Interviewer: The target is a DUF6973 domain-containing protein from Streptomyces, possibly just one domain of it.

Target sequence: MLMIWEFKRIGGTRALEPTAGQALAYPVLLDPSYLTNYMTKSEAAYCAWNPIDCTYAWDSSKKALAQARSWYVDSTLYKGIGDAFRHCYWNGRMEIRLSTDDAYQFATRHESDSRGVDKEMDMRNNSIGRGIGRSKTGQSSATTKVRDACRSAQRQGKLWITRNGSLVRSSS

Starting nanobody, numbered sequentially along the chain: QVQLVESGGGLVQPGGRLRLSCAASGFTLNVFVHQWYRQSPGTERELVAAIIVSLEVTDYGDSVKGRFTISRDNAKTTVYLEMNSLKPEDTATYYCSAFENLQLYWGRGTQVTVSS

Folding the sequences together gives this model.
């Protein structure tokens, strides 16, 4: 990633412009068809309007999944504690880098095809993750602090999982 | 070399129709999103329509929803903005954009004037 970017809002859309300063790395952005294979319709409409924020949200999703796979066994990545951690970390990362409204919109629209207890689980963990992100915004190493806080929240039973069709705390 | 060229602007009476075209060339990867913006003198550029190319999922600004339609040709080299029920407040320079490979590209714009 060799381009230097600065975010600029244009009619509700942030746009990358070449600027002096830091290069930003967005490795998932070389194949936009990959991004669209995993979107809900509602999420895709928001991405059409907010393409730069969308690429941040997707990069955050990939990094949250990678971290969850590193720390949690595969069986917990579906409705279990790994899944709860992943949603927390994803939303905390988005909160640090995007506005609260954008982080909320991406997460909520991503869950728009889910129903029942699974949707409620994800919506709760997403909200908790954004709260953690807000508490770390502007701090040095904010992303690492969000990651560690989400793992701690999972271990302390502050996140939610699905068990036998019911929502229970992540320590159950 | 990446190019976006708008055409189809002009003078039209209120209630009229116009179809803007944006010819896109020189992109080396698939374009993720095309957008149409407009700008009147003394205002900031306003996003009015957008399309995710691979899904053909669209969205519109509230002021144009139901009146404007963004689309693209089968060869995916031209993007259109169909503008119906035009109002004097739609008077602006209209710009096509493309988002590809972390870069937002702009055309030169085409003037639309809605006036009696």

Designer: Every structure and effect here is computed, not measured, with outcomes drawn from comparing how modelled complexes score.

Interviewer: What happens in the first round, with Q35H, F99Y and N101R?

Designer: The trio scores far below the starting design, which remains the reference. In CDR1, His35 keeps the glutamine's hydrogen bond to the backbone of target Ala48 and adds packing on Pro51. In CDR3, Tyr99 still meets target Pro51 and Ile52 but hydrogen-bonds to Thr55 instead of packing against it, while Arg101 settles on target Leu30. These contacts look reasonable and do not explain the drop.

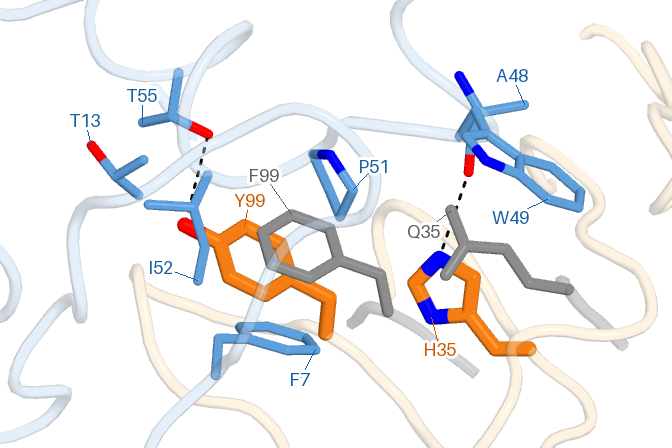
F99Y and Q35H near target Ala48, Pro51, Ile52 and Thr55, with old side chains gray, new ones orange and target residues blue. In every panel, a dashed line is a polar contact in that particular model; only those that persist from model to model count as bonds in the text.

Interviewer: How about N30D with F32L, both in CDR1?

Designer: That pair is inferior by the score and is set aside. Binder Asn30 rests on target Pro32, which aspartate only grazes. Binder Phe32 spans target Pro32, Leu35, Met39, Pro51 and Cys54, whereas leucine reaches Leu30, Pro32 and Leu35, and the pose shifts. Reduced nonpolar coverage could matter, but so could the new charge.

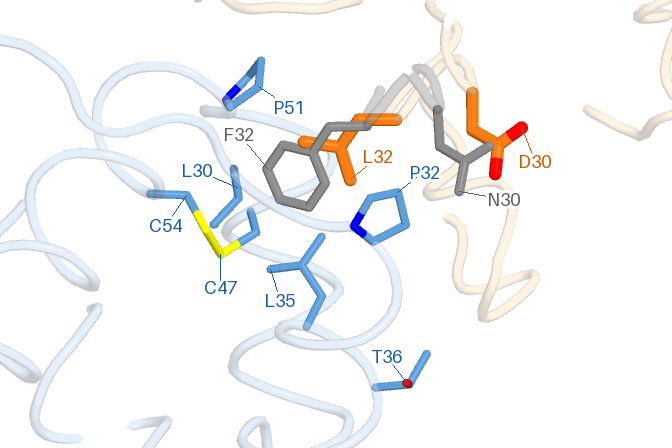
F32L and N30D with target Leu30, Pro32, Leu35, Pro51 and Cys54.

Interviewer: And N30M on its own?

Designer: It is predicted to be tolerated, with no real gain, so the reference stands. Methionine lies against target Pro32 just as asparagine does, suggesting that this contact does not need the amide.

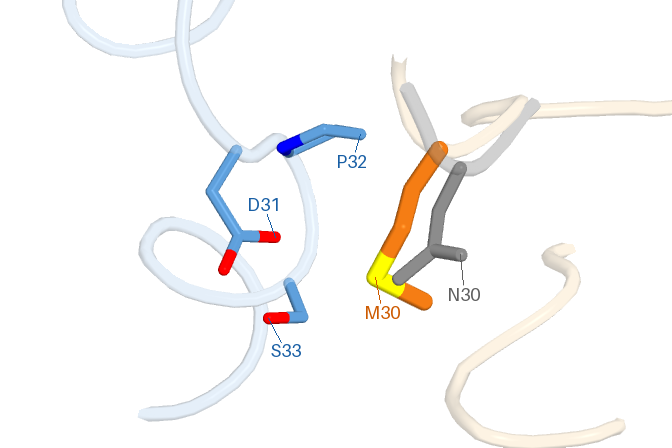
N30M beside target Asp31, Pro32 and Ser33.

Interviewer: What do I52F, S54A and E100V do together?

Designer: They score above the reference, and all three are carried forward. In CDR2, Ile52 packs against target Ala44, Cys47 and Ala48; phenylalanine keeps those and extends to Met39. Small helical side chains like these leave a surface that a ring can cover. Binder Ala54 only brushes target Pro32 and Thr36, where serine brushed Thr36, and CDR3 position 100 has no lasting contact before or after. The ring is a plausible contributor, but its effect is not isolated.

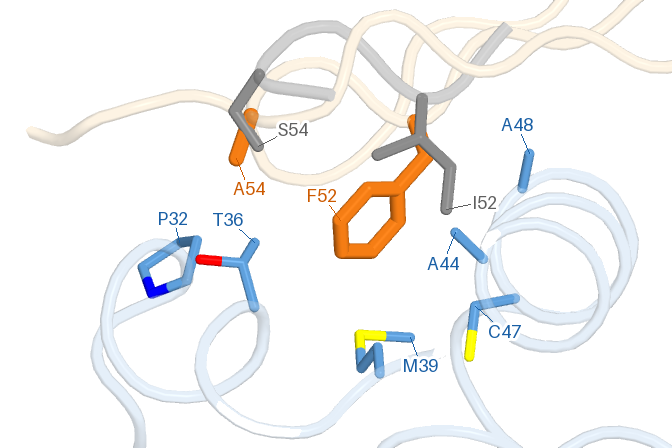
I52F and S54A with target Pro32, Thr36, Met39, Ala44, Cys47 and Ala48.

Interviewer: What comes of E56D in CDR2?

Designer: The score is essentially unchanged, and Glu56 stays. Neither acid makes a persistent contact with the target, so shortening the side chain while keeping its charge probably alters little.

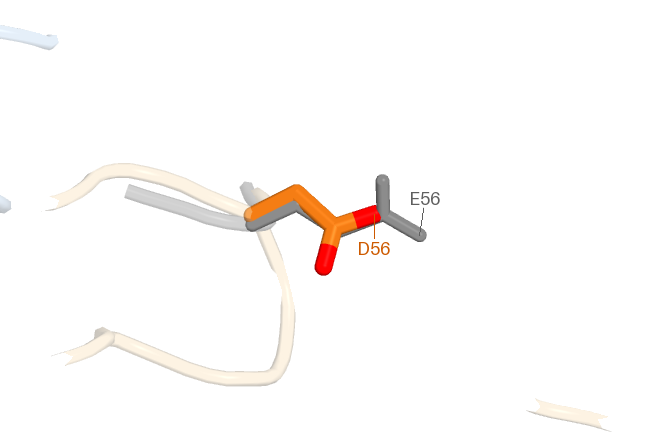
E56D, with no target residue near enough to be drawn.

Interviewer: Next come L55I, F99K and L104F.

Designer: These are predicted to be severely damaging and are discarded. The variant has no reliable docking arrangement, so I can describe only the old contacts. CDR2 Leu55 rests on target Thr36, CDR3 Leu104 skims target Leu16, and binder Phe99 covers target Pro51, Ile52 and Thr55. Putting a charged lysine on that largely nonpolar patch is a reasonable suspect, though any of the three could contribute.

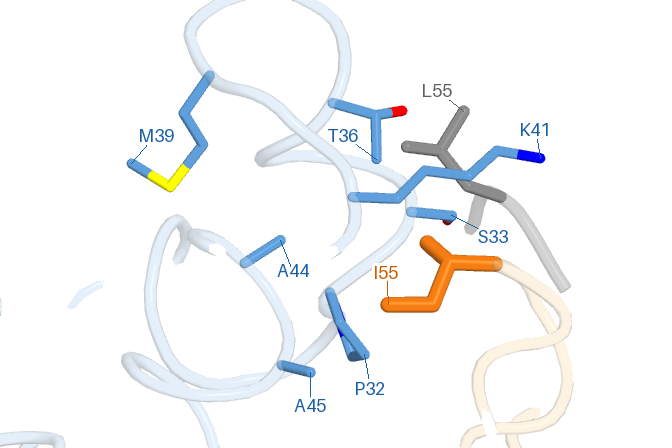
L55I with target Thr36, Met39, Lys41 and Ala44.

Interviewer: Where do V33N, Q35Y and L102Y land?

Designer: Far below the reference, which is retained. No dependable pose emerges. In the reference, CDR1 Val33 sits against target Ala48 and Pro51, binder Gln35 bonds to the Ala48 backbone, and CDR3 Leu102 touches target Leu29 and Thr55. Asparagine brings polarity to a hydrophobic contact, and the tyrosines add bulk. Either could disrupt the fit.

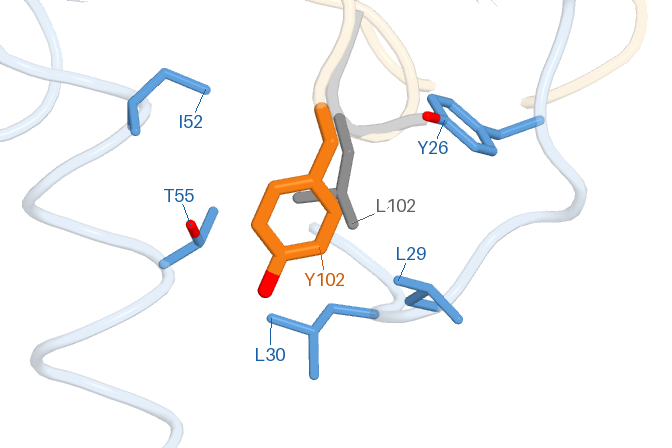
L102Y, laid onto the earlier design's pose, near target Tyr26, Leu29, Leu30 and Thr55.

Interviewer: What if F32L is made alone?

Designer: It scores level with the reference and is not adopted. Binder Phe32 now packs on target Pro32 and Leu35. Leucine exchanges these for Leu30 and Trp58, and binder Phe52 also picks up Trp58, so new nonpolar contacts may offset the lost ones. This casts suspicion on N30D in the earlier pair, although the reference has changed since then.

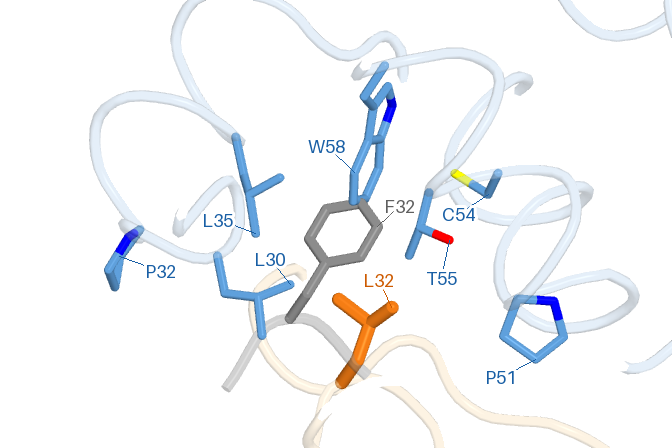
F32L among target Leu30, Pro32, Leu35 and Trp58.

Interviewer: How does the round with F52L, L55F and N101R go?

Designer: By the score it is inferior, so nothing is kept. Binder Leu52 holds target Ala44 and Ala48 but gives up the ring's contacts with Met39 and Cys47. Binder Phe55 meets only target Thr36, as leucine does. Asn101 lightly touches target Val28 and Leu29, while arginine finds no stable partner. Binder Phe99 also loses target Thr55. Thinner packing may account for the decline, but I cannot assign it to one substitution.

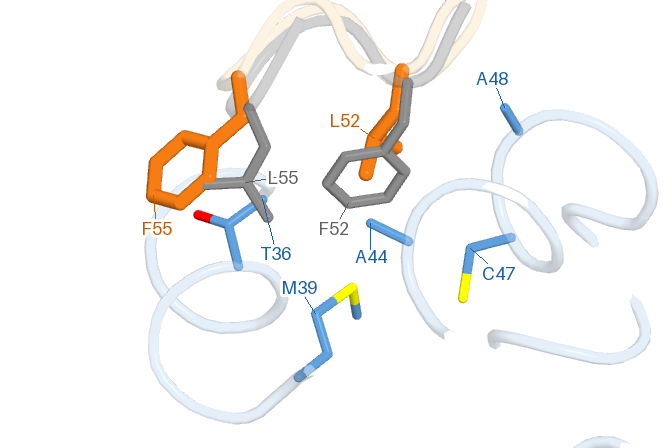
F52L and L55F with target Thr36, Met39, Ala44, Cys47 and Ala48.

Interviewer: And F52G?

Designer: A large drop in score follows, and Phe52 stays. Without a side chain, position 52 abandons target Met39, Ala44 and Cys47 and hardly reaches Ala48. The pose moves, and binder Val33 loses target Pro51. Since this is a single substitution, it is good evidence that the side chain here supports the modelled interface, probably by covering the hydrophobic face of the helix.

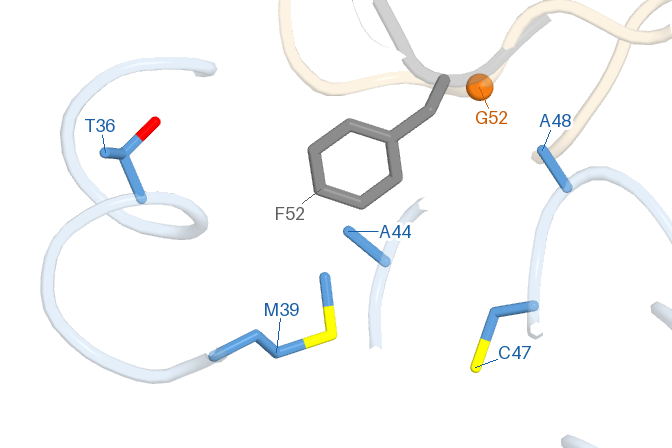
F52G opposite target Met39, Ala44, Cys47 and Ala48.

Interviewer: What is the result for D59Y plus F99Y?

Designer: The combination is predicted to be heavily damaging and is rejected. In CDR2, Asp59 lies against target Trp49; tyrosine contacts Ala45 and Ala48 instead. Binder Tyr99 keeps target Pro51 and Ile52 but not Thr55. The nanobody adopts a different pose, which suggests that the original arrangement accommodates at least one of these tyrosines poorly.

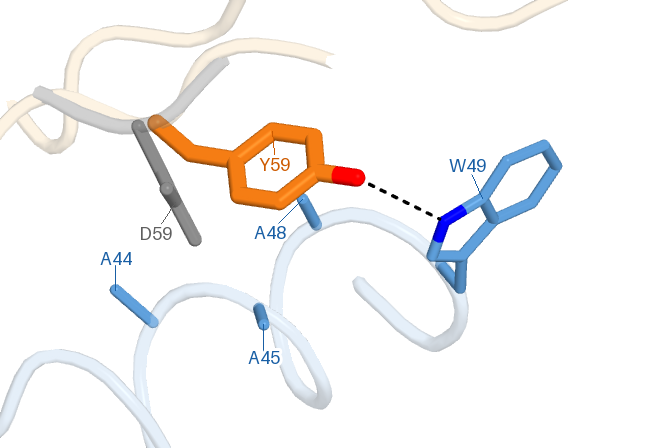
D59Y near target Ala45, Ala48 and Trp49, with the old binder laid onto the new pose.

Interviewer: Take F32I, Q35W and D59Y.

Designer: This variant falls far below the reference and goes no further. Its placement on the target is too uncertain to give new contacts. The original binder residues supply packing from Phe32 to target Pro32 and Leu35, the bond from Gln35 to target Ala48, and packing from Asp59 to target Trp49. Large rings at 35 and 59 might crowd the neighboring Ala48 and Trp49.

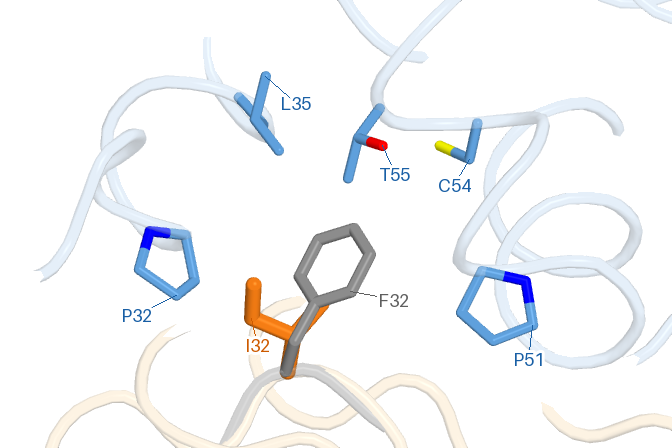
F32I, laid onto the earlier design's pose, with target Pro32, Leu35, Pro51 and Cys54.

Interviewer: What about Q35E with F99Y?

Designer: It is markedly inferior by the score, so the reference holds. Again there is no trustworthy pose. Glutamate is about the size of glutamine but lacks its amide hydrogens, so it could not donate a bond to the backbone carbonyl of target Ala48. Tyrosine adds a hydroxyl where binder Phe99 meets target Pro51, Ile52 and Thr55. Every Tyr99 variant so far scores badly, though always alongside another substitution.

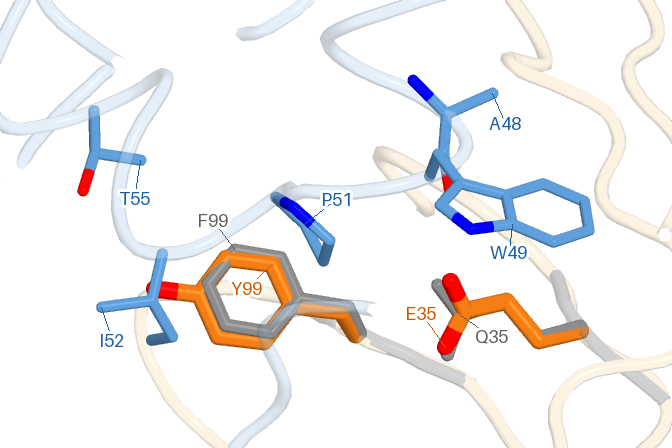
F99Y and Q35E, laid onto the earlier design's pose, near target Ala48, Pro51, Ile52 and Thr55.

Interviewer: Does T58M change anything?

Designer: It is predicted to be neutral, and Thr58 remains. At this CDR2 position, threonine and methionine alike make only glancing contact with target Ala45, so the longer side chain apparently finds nothing more to cover.

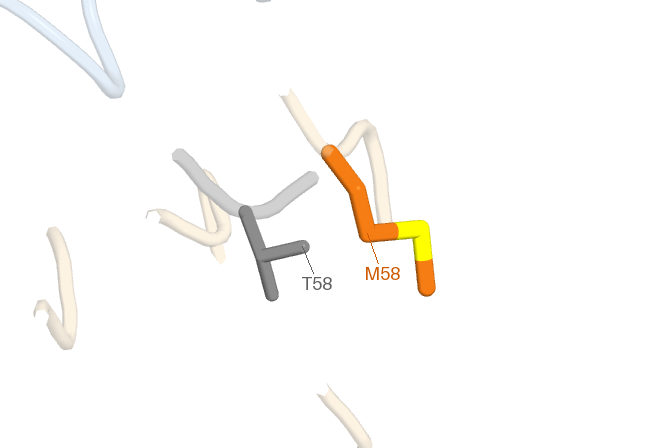
T58M, with no target residue close enough to appear.

Interviewer: And the CDR2 set A50L, L55Y and D59N?

Designer: The score falls steeply, and the set is dropped. No convincing pose is found. In the reference, binder Ala50 fits against target Ala48 and Trp49, Asp59 also meets Trp49, and Leu55 rests on target Thr36. Leucine may be too large for the space alanine occupies, but the bulkier Tyr55 or the loss of charge at 59 could matter too.

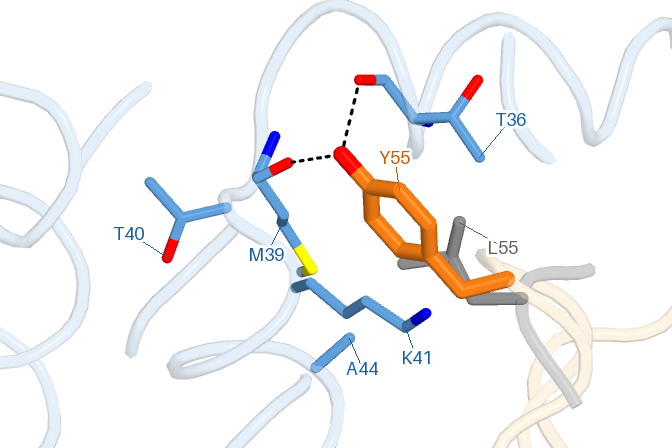
L55Y with target Thr36, Met39, Thr40, Lys41 and Ala44.

Interviewer: How do F52L and L104F fare as a pair?

Designer: They are predicted to be advantageous, and this becomes the reference. Binder Leu104 only skims target Leu16, whereas phenylalanine packs on Pro51 and Ile52, the hydrophobic patch that binder Phe99 also uses. Binder Leu52 keeps target Ala44, Cys47 and Ala48 but releases Met39.

The pose shifts as well. Binder Asn30 and Ala54 gain target Leu30, and Gln35 gains a hydrogen bond to the backbone of target Trp49. Meanwhile binder Phe32 leaves target Pro32 and Leu35, and Leu55 leaves Thr36. The new ring contact is an appealing explanation, but neither substitution is tested alone. Both appear in earlier, lower-scoring combinations, so a poor group result does not rule out each member.

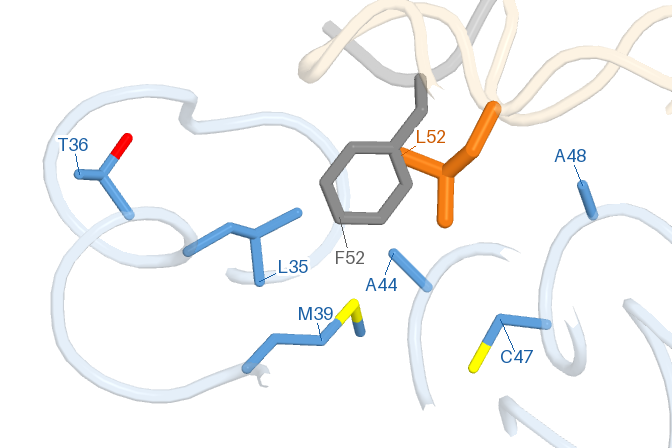
F52L with target Met39, Ala44, Cys47 and Ala48.

Interviewer: What does V100D do in CDR3?

Designer: It is superior by the score and is carried forward. Valine and aspartate both only graze target Tyr26, so the direct contacts do not explain the gain. Elsewhere, binder Leu55 now packs against target Met39. Aspartate might suit a solvent-facing position or subtly reshape the loop, but that is conjecture.

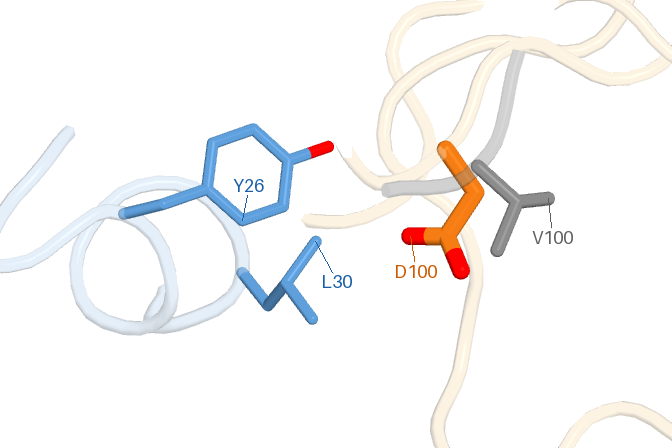
V100D near target Tyr26 and Leu30.

Interviewer: Which design comes out best overall?

Designer: The one carrying I52L, S54A, E100D and L104F relative to the start. It scores far above the starting design, and its interface is predicted with confidence.

Its sequence is: QVQLVESGGGLVQPGGRLRLSCAASGFTLNVFVHQWYRQSPGTERELVAAILVALEVTDYGDSVKGRFTISRDNAKTTVYLEMNSLKPEDTATYYCSAFDNLQFYWGRGTQVTVSS

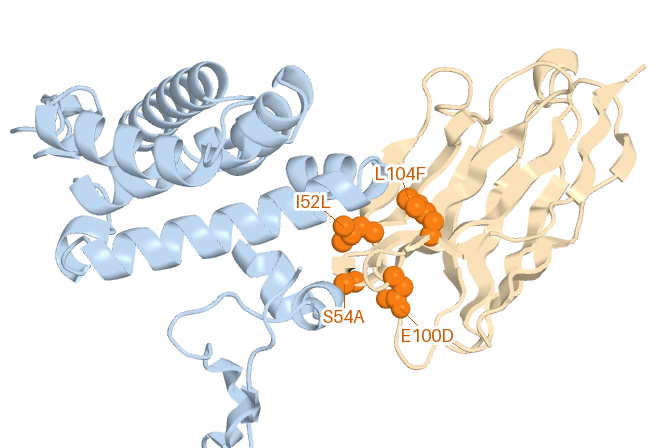
The whole final complex, with the target pale blue, the binder pale orange and side chains that differ from the start as orange spheres.

Interviewer: So what does this target want from a binder?

Designer: The predictions favor nonpolar coverage of the target's helical surface from Ala44 to Thr55. Binder Phe99 and Phe104 share target Pro51 and Ile52, Val33 covers Ala48 and Pro51, and Leu102 meets Thr55. Position 52 needs a substantial hydrophobic side chain against target Cys47 and Ala48, with leucine or phenylalanine serving according to context. Target Trp49 is surrounded by binder Ala50, Asp59 and framework Leu47, while binder Gln35 supplies a hydrogen bond to the Ala48 backbone.

Alongside, binder Phe32, Ala54 and Leu55 extend the nonpolar contact across target Leu29, Leu30, Pro32, Leu35 and Met39. At binder position 100, aspartate is favored over valine, and positions 30, 56 and 58 each tolerate a substitution without benefit.

The clearest thing to avoid is glycine at binder position 52. The predictions also argue for keeping binder Gln35, Phe99 and Asp59, and for caution with polarity at 33 or bulk at 50, although those warnings come only from combined substitutions.